Client: One tyrosine stands out in this site, on a helix among valines and a leucine. What protein does it belong to, and what binder do we start with?

Consultant: The target is an AraC-type DNA-binding protein from Spirosoma. All structures and binding effects here are predictions from assessing modelled interfaces, with nothing measured.

Client: Then here is the target: MAHSPKVVTPNRQPYALPPAPPIEDGLTPPVATEVVFLSRMYALLVQHQADPSLRVSRLAHQLGIDRKTLYRKVQRLTHLTPTELIRQYKLRRAADLLRLGYTIAQTAVLSGFKTPSHFTAVFKEYYRQTPTEFITSQGKRVGHE

And the starting design, a helical minibinder of 63 residues: DEALNIAIGYYEVIKFYQRRADRNPGDEEIRRALRAAINAFFDFLREAKDPELYERLIEAISQ

Backbone model:
Amino acid sequence: MAHSPKVVTPNRQPYALPPAPPIEDGLTPPVATEVVFLSRMYALLVQHQADPSLRVSRLAHQLGIDRKTLYRKVQRLTHLTPTELIRQYKLRRAADLLRLGYTIAQTAVLSGFKTPSHFTAVFKEYYRQTPTEFITSQGKRVGHE
Amino acid sequence: DEALNIAIGYYEVIKFYQRRADRNPGDEEIRRALRAAINAFFDFLREAKDPELYERLIEAISQ
Repeated sequence: MAHSPKVVTPNRQPYALPPAPPIEDGLTPPVATEVVFLSRMYALLVQHQADPSLRVSRLAHQLGIDRKTLYRKVQRLTHLTPTELIRQYKLRRAADLLRLGYTIAQTAVLSGFKTPSHFTAVFKEYYRQTPTEFITSQGKRVGHE
Repeated sequence: DEALNIAIGYYEVIKFYQRRADRNPGDEEIRRALRAAINAFFDFLREAKDPELYERLIEAISQ
């Protein structure tokens, strides 16, 4: 073994952080300011991820913009409505928690759903399987396809 | 901590665009957005004047 003493298993997250890029001289793309806006929005989603009362109006308020502006920016940048983006975030968070072994009831609370039954319904609609089926399929999807 | 929360926000944006880029490998607009997200993240890290911020971010997202 010629590796460093820190032997790292492959990261199970497909979107691990990339290495630092070289600095690009003289480039100021318009998308950079839009990335800052999205990063601030996601920071608020992370901060309030377990809060079942987080909705578009509160997100817009905390960003200091009106709802129309939030809808316009989010749709242009993501092709999602703000409601869809919040839901997608919560459900992706929920899937991560289930993969980590949290119970369905724990996952519902930690992902900001009011009840486990509502969580199950929304999760099934998005992933085309219940949380229980999702957990079972994770054991079967150890494959390398 | 506000700096960590902002860094986590950049990480989520990178994940969002990386997933779309993986599903749409020929889409130039998505690749540009992903590159912009990565550049903005590392610009923020350099400006944050917190040499351990990247390590703290990695620790936070590995939970």

What does the substitution F16L do in the first round?

Consultant: Predicted affinity decreases. F16, on the binder's first helix, rests against target T78. Leucine keeps that contact, and binder R20 gains hydrogen bonds to target L77 and H79, so the contacts don't explain the loss. Perhaps a flat ring fills this spot better.

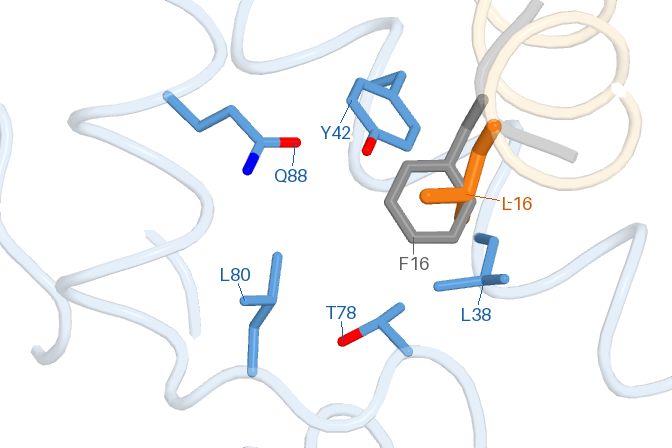
F16L near target Y42, T78 and L80, with the old side chain gray, the new one orange and target residues blue. Only one of the repeated predictions is pictured each time, with dashes for its possible hydrogen bonds; only those that persist from model to model count as bonds in the text.

Client: What about R35K/R46L, on the second helix?

Consultant: It underperforms in silico. Neither binder position 35 residue holds a steady contact, and leucine gives up only R46's brush with target I23. The cause is unclear.

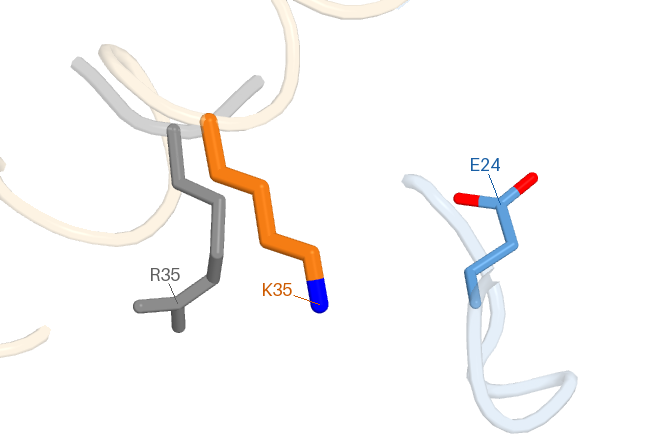
R35K with target E24.

Client: And I6L/G9S?

Consultant: The modelled interface deteriorates sharply. Binder position 6 grazes target A43 either way. G9 lies lightly against target S39, Y42 and A43; serine presses on all three and hydrogen-bonds to the S39 backbone. Despite that bond, a side chain may crowd these closely approaching helices, though I6L could share the blame.

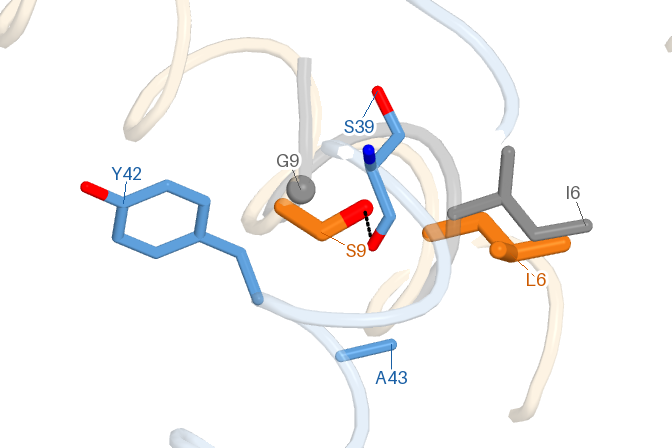
G9S and I6L with target S39, Y42 and A43.

Client: How does G9A/F16V fare?

Consultant: It is far less likely to bind, by the model, and has no reliable placement on the target. Alanine adds bulk facing target S39, while valine removes the ring beside target T78. Either could be responsible.

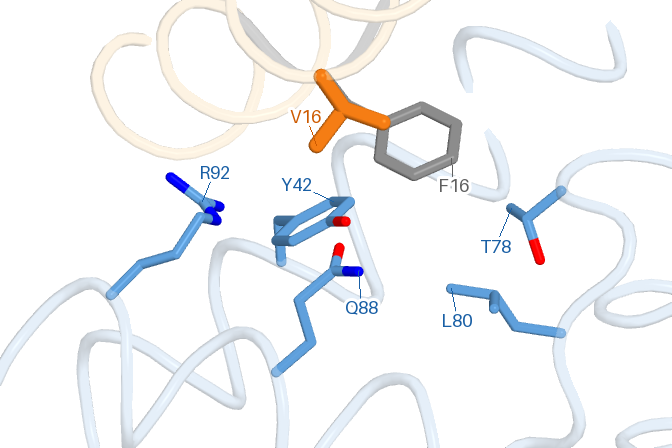
F16V, laid onto the earlier pose, near target Y42, T78 and L80.

Client: What happens with F16M?

Consultant: It is predicted to be damaging. Methionine only skims target L38, Y42, L77 and T78, and binder Y17 loses its hydrogen bond to the target L77 backbone. A flexible chain seems a poor replacement for a rigid ring.

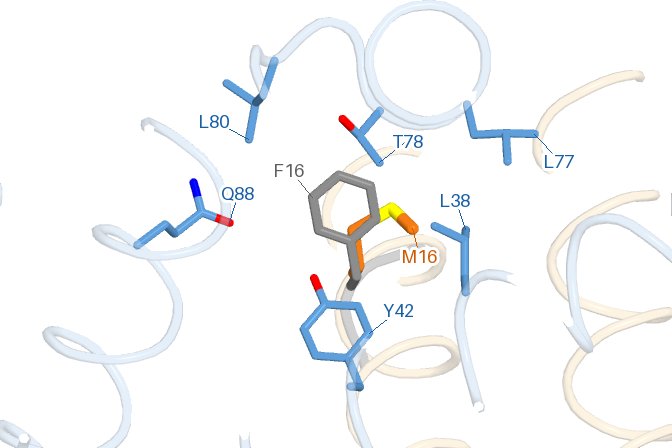
F16M among target L38, Y42, L77 and T78.

Client: And the pair F42Q/S62N?

Consultant: Predicted affinity increases, and this becomes the current lead. Binder F42, on the second helix, leans on target A20, whereas glutamine has no lasting contact. Position 62, on the third helix, has none before or after. The binder repositions, possibly because it lets go of A20, but neither substitution can be credited alone.

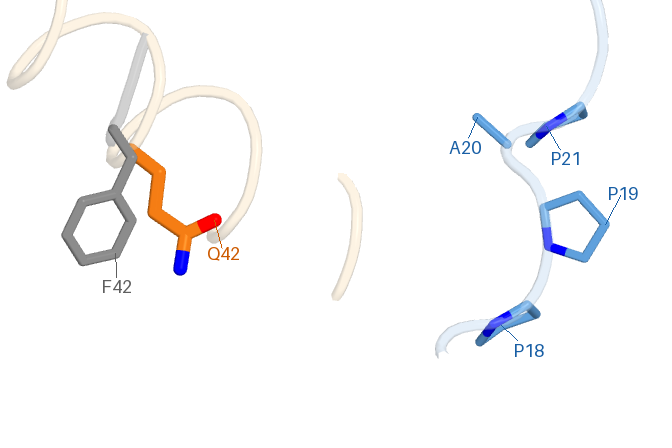
F42Q beside target P18, P19, A20 and P21.

Client: What does Y10V/A37M do to that lead?

Consultant: Predicted affinity decreases steeply, and the model finds no convincing pose. In the lead, binder Y10 covers target V35 and S39, and A37 sits against V35 in the starting design. Valine may leave a gap, or methionine may not fit.

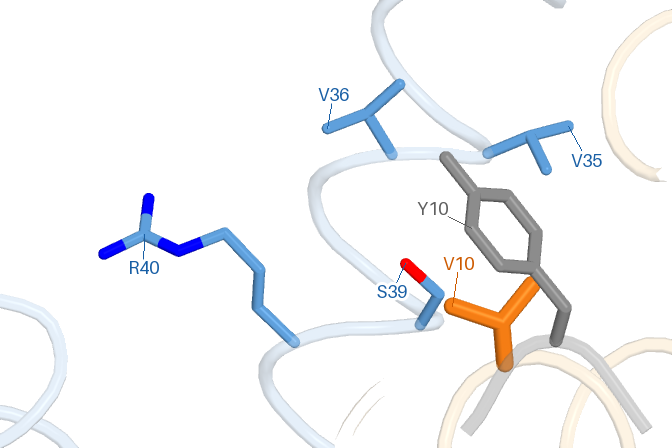
Y10V, laid onto the earlier pose, with target V35, V36 and S39.

Client: How about I8V/A36E?

Consultant: The pair is predicted to be tolerated, with no real gain, so the lead stands. The pose moves, but binder position 8 still meets target V46 and position 36 still meets target V31. Glutamate's carbon stem may supply the contact alanine makes.

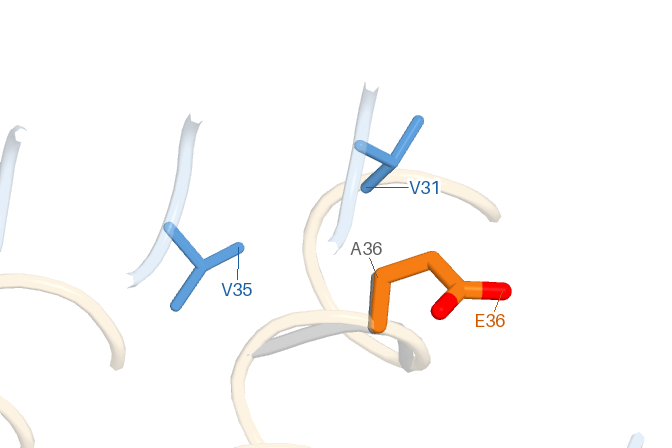
A36E with target V31 and V35, the old binder laid onto the new pose.

Client: What comes of Y10W/A40D?

Consultant: It underperforms badly in silico. Tryptophan adds target V36 to tyrosine's contacts, but aspartate trades alanine's packing on target V35 for glancing contact with T33, V35 and V36. The binder shifts, and its R20 loses a hydrogen bond to the target T78 backbone. A charge against valines is plausibly costly, though the larger ring may also contribute.

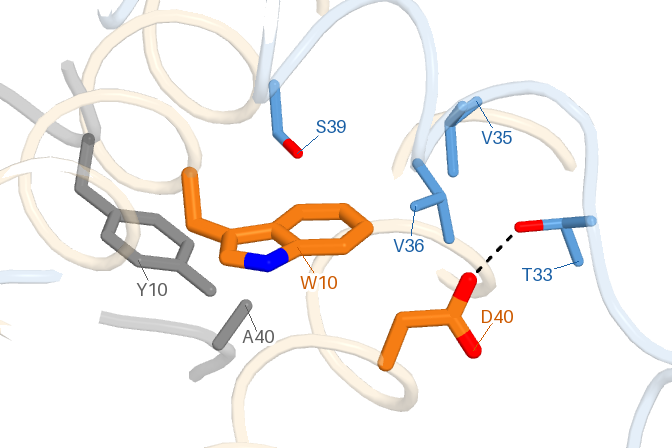
Y10W and A40D with target T33, V35, V36 and S39.

Client: And I8V alone?

Consultant: Predicted affinity is essentially unchanged. Valine, one carbon smaller, still reaches target V46 in a shifted pose, so that carbon appears dispensable.

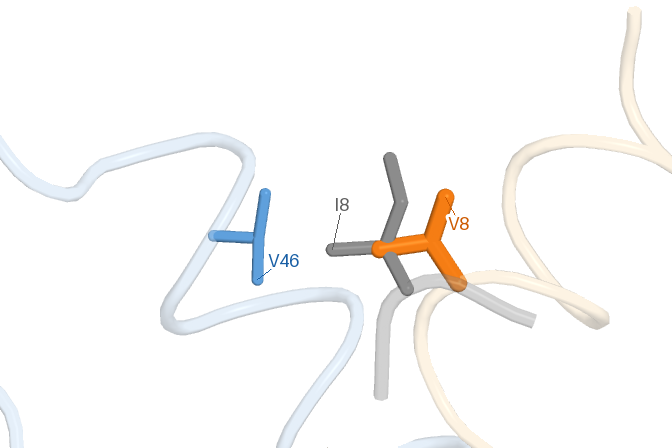
I8V against target V46.

Client: What does A40Y do?

Consultant: The model rates it much less likely to bind. Tyrosine spreads over target A32, V35 and V36, where alanine meets only V35. But the binder moves, its F16 leaves target L80, and its Y17 loses the bond to target L77. Bulk here probably levers it away from contacts elsewhere.

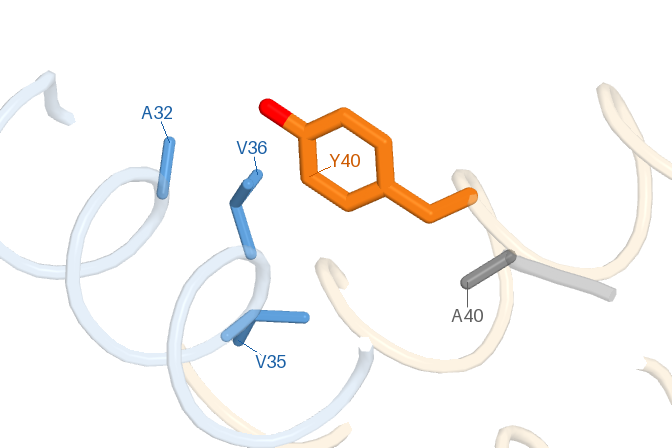
A40Y with target A32, V35 and V36.

Client: And F16Y?

Consultant: It is predicted to be severely damaging. In the lead, phenylalanine contacts target T78 and L80; tyrosine retains only T78. As the pose changes, binder R20 loses its bond to target T78, and binder A40 parts from target V35. The spot apparently has no place for an added hydroxyl.

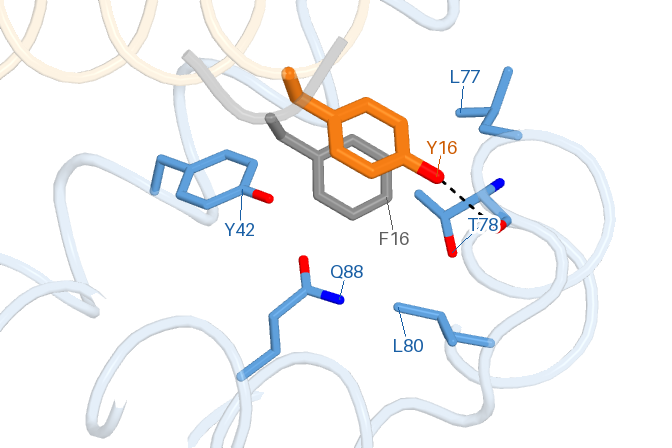
F16Y near target Y42, T78 and L80.

Client: What about Y10F?

Consultant: The modelled interface improves, so Y10F joins F42Q/S62N in the current lead. Phenylalanine keeps target V35 and S39 and adds V36, while the adjusted pose gives binder E2 a salt bridge with target R40. Dropping the hydroxyl likely suits the nonpolar valines. Tryptophan also reaches V36, in a pair that fares poorly, so that contact alone guarantees nothing.

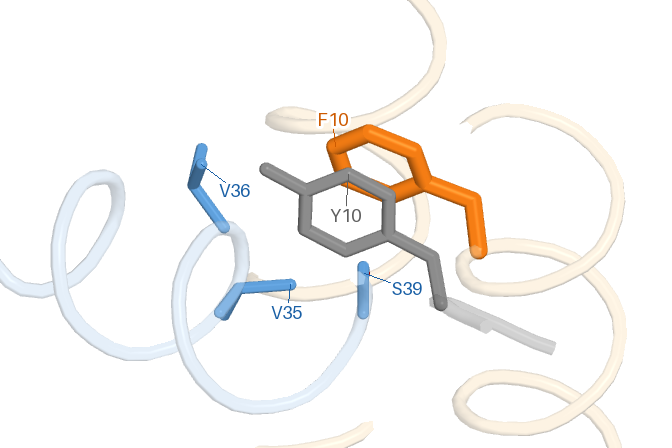
Y10F against target V35, V36 and S39.

Client: How does E12H/E59R compare?

Consultant: It performs about level with the lead in silico and is not kept. Binder position 12 stays on target Y42 but exchanges V46 for Y89, while position 59 remains out of steady contact. Binder F16 gains target L85, but binder R23 approaches the similarly positive target R92, so the effects may cancel.

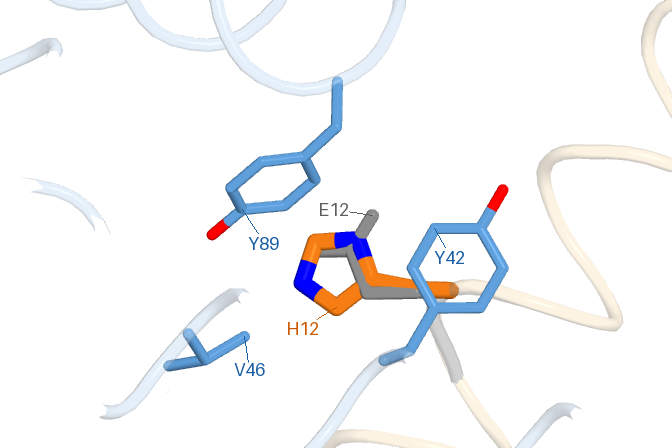
E12H with target Y42, V46 and Y89, the old binder laid onto the new pose.

Client: And R31Y?

Consultant: Predicted affinity falls. Neither residue at this second-helix position holds on to the target, so the effect looks indirect. The pose shifts, breaking the bridge from binder E2 to target R40 and bringing binder R23 near target R92.

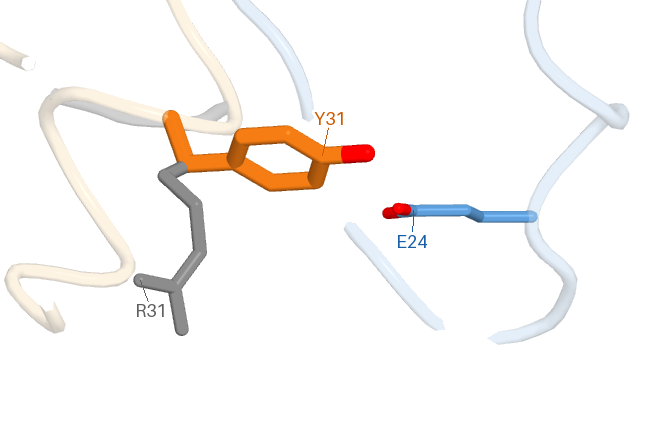
R31Y with target E24, the old binder laid onto the new pose.

Client: What does E12H do by itself?

Consultant: It is predicted to be neutral, and the lead stays. Histidine keeps target Y42 but loses V46, with the same changes at binder F16 and R23 as in the paired version. Position 12 evidently can do without its negative charge.

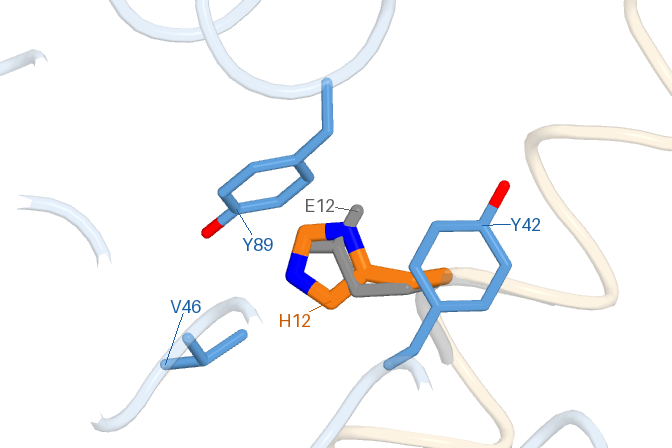
E12H with target Y42, V46 and Y89.

Client: What about Y17Q?

Consultant: The modelled interface deteriorates greatly. Binder Y17 lies against target L38 and hydrogen-bonds to the L77 backbone. Glutamine hardly reaches L77, and the shifted binder also loses its salt bridge to target R40, despite new contacts elsewhere. Tyrosine seems to do two jobs, packing with its ring and bonding with its hydroxyl.

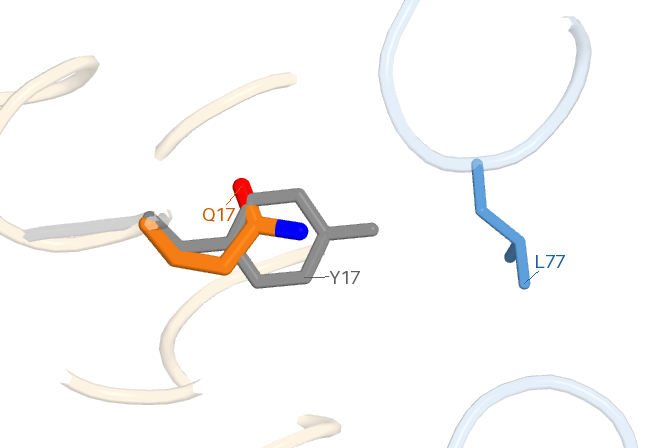
Y17Q with target L77, the old binder laid onto the new pose.

Client: Which design comes out best overall?

Consultant: The one carrying Y10F/F42Q/S62N, which far outperforms the start in silico and has a confidently modelled interface: DEALNIAIGFYEVIKFYQRRADRNPGDEEIRRALRAAINAFQDFLREAKDPELYERLIEAINQ

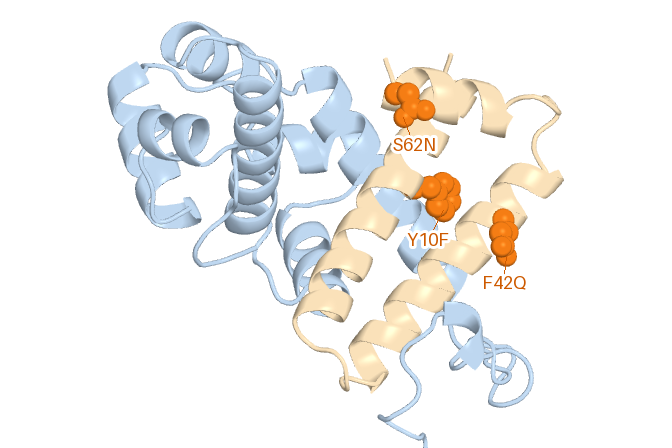
The final complex, target pale blue and binder pale orange, with side chains that differ from the start as orange spheres.

Client: So what does this target want from a binder?

Consultant: The predictions favor a first helix carrying three aromatic rings: F10 on target V35, V36 and S39, F16 on target T78 and L80, and Y17 on target L38, bonded to the L77 backbone. Among the residues tried, phenylalanine does best at 10 and 16, while 17 benefits from tyrosine.

Binder V13 sits centrally on target L38, S39 and Y42. Around it, binder E2 pairs with target R40, R20 with the target T78 backbone and E145, and E29 with target H79, although none of these binder positions is varied. Positions 8 and 12 accept valine and histidine, respectively.

The predictions also favor keeping binder A40 small and probably uncharged, and G9 unchanged, though the evidence on charge and on G9 comes only from paired substitutions. They argue against aliphatic chains or a hydroxyl at 16, glutamine at 17, and bulk that gains local contacts while dislodging the rest of the interface.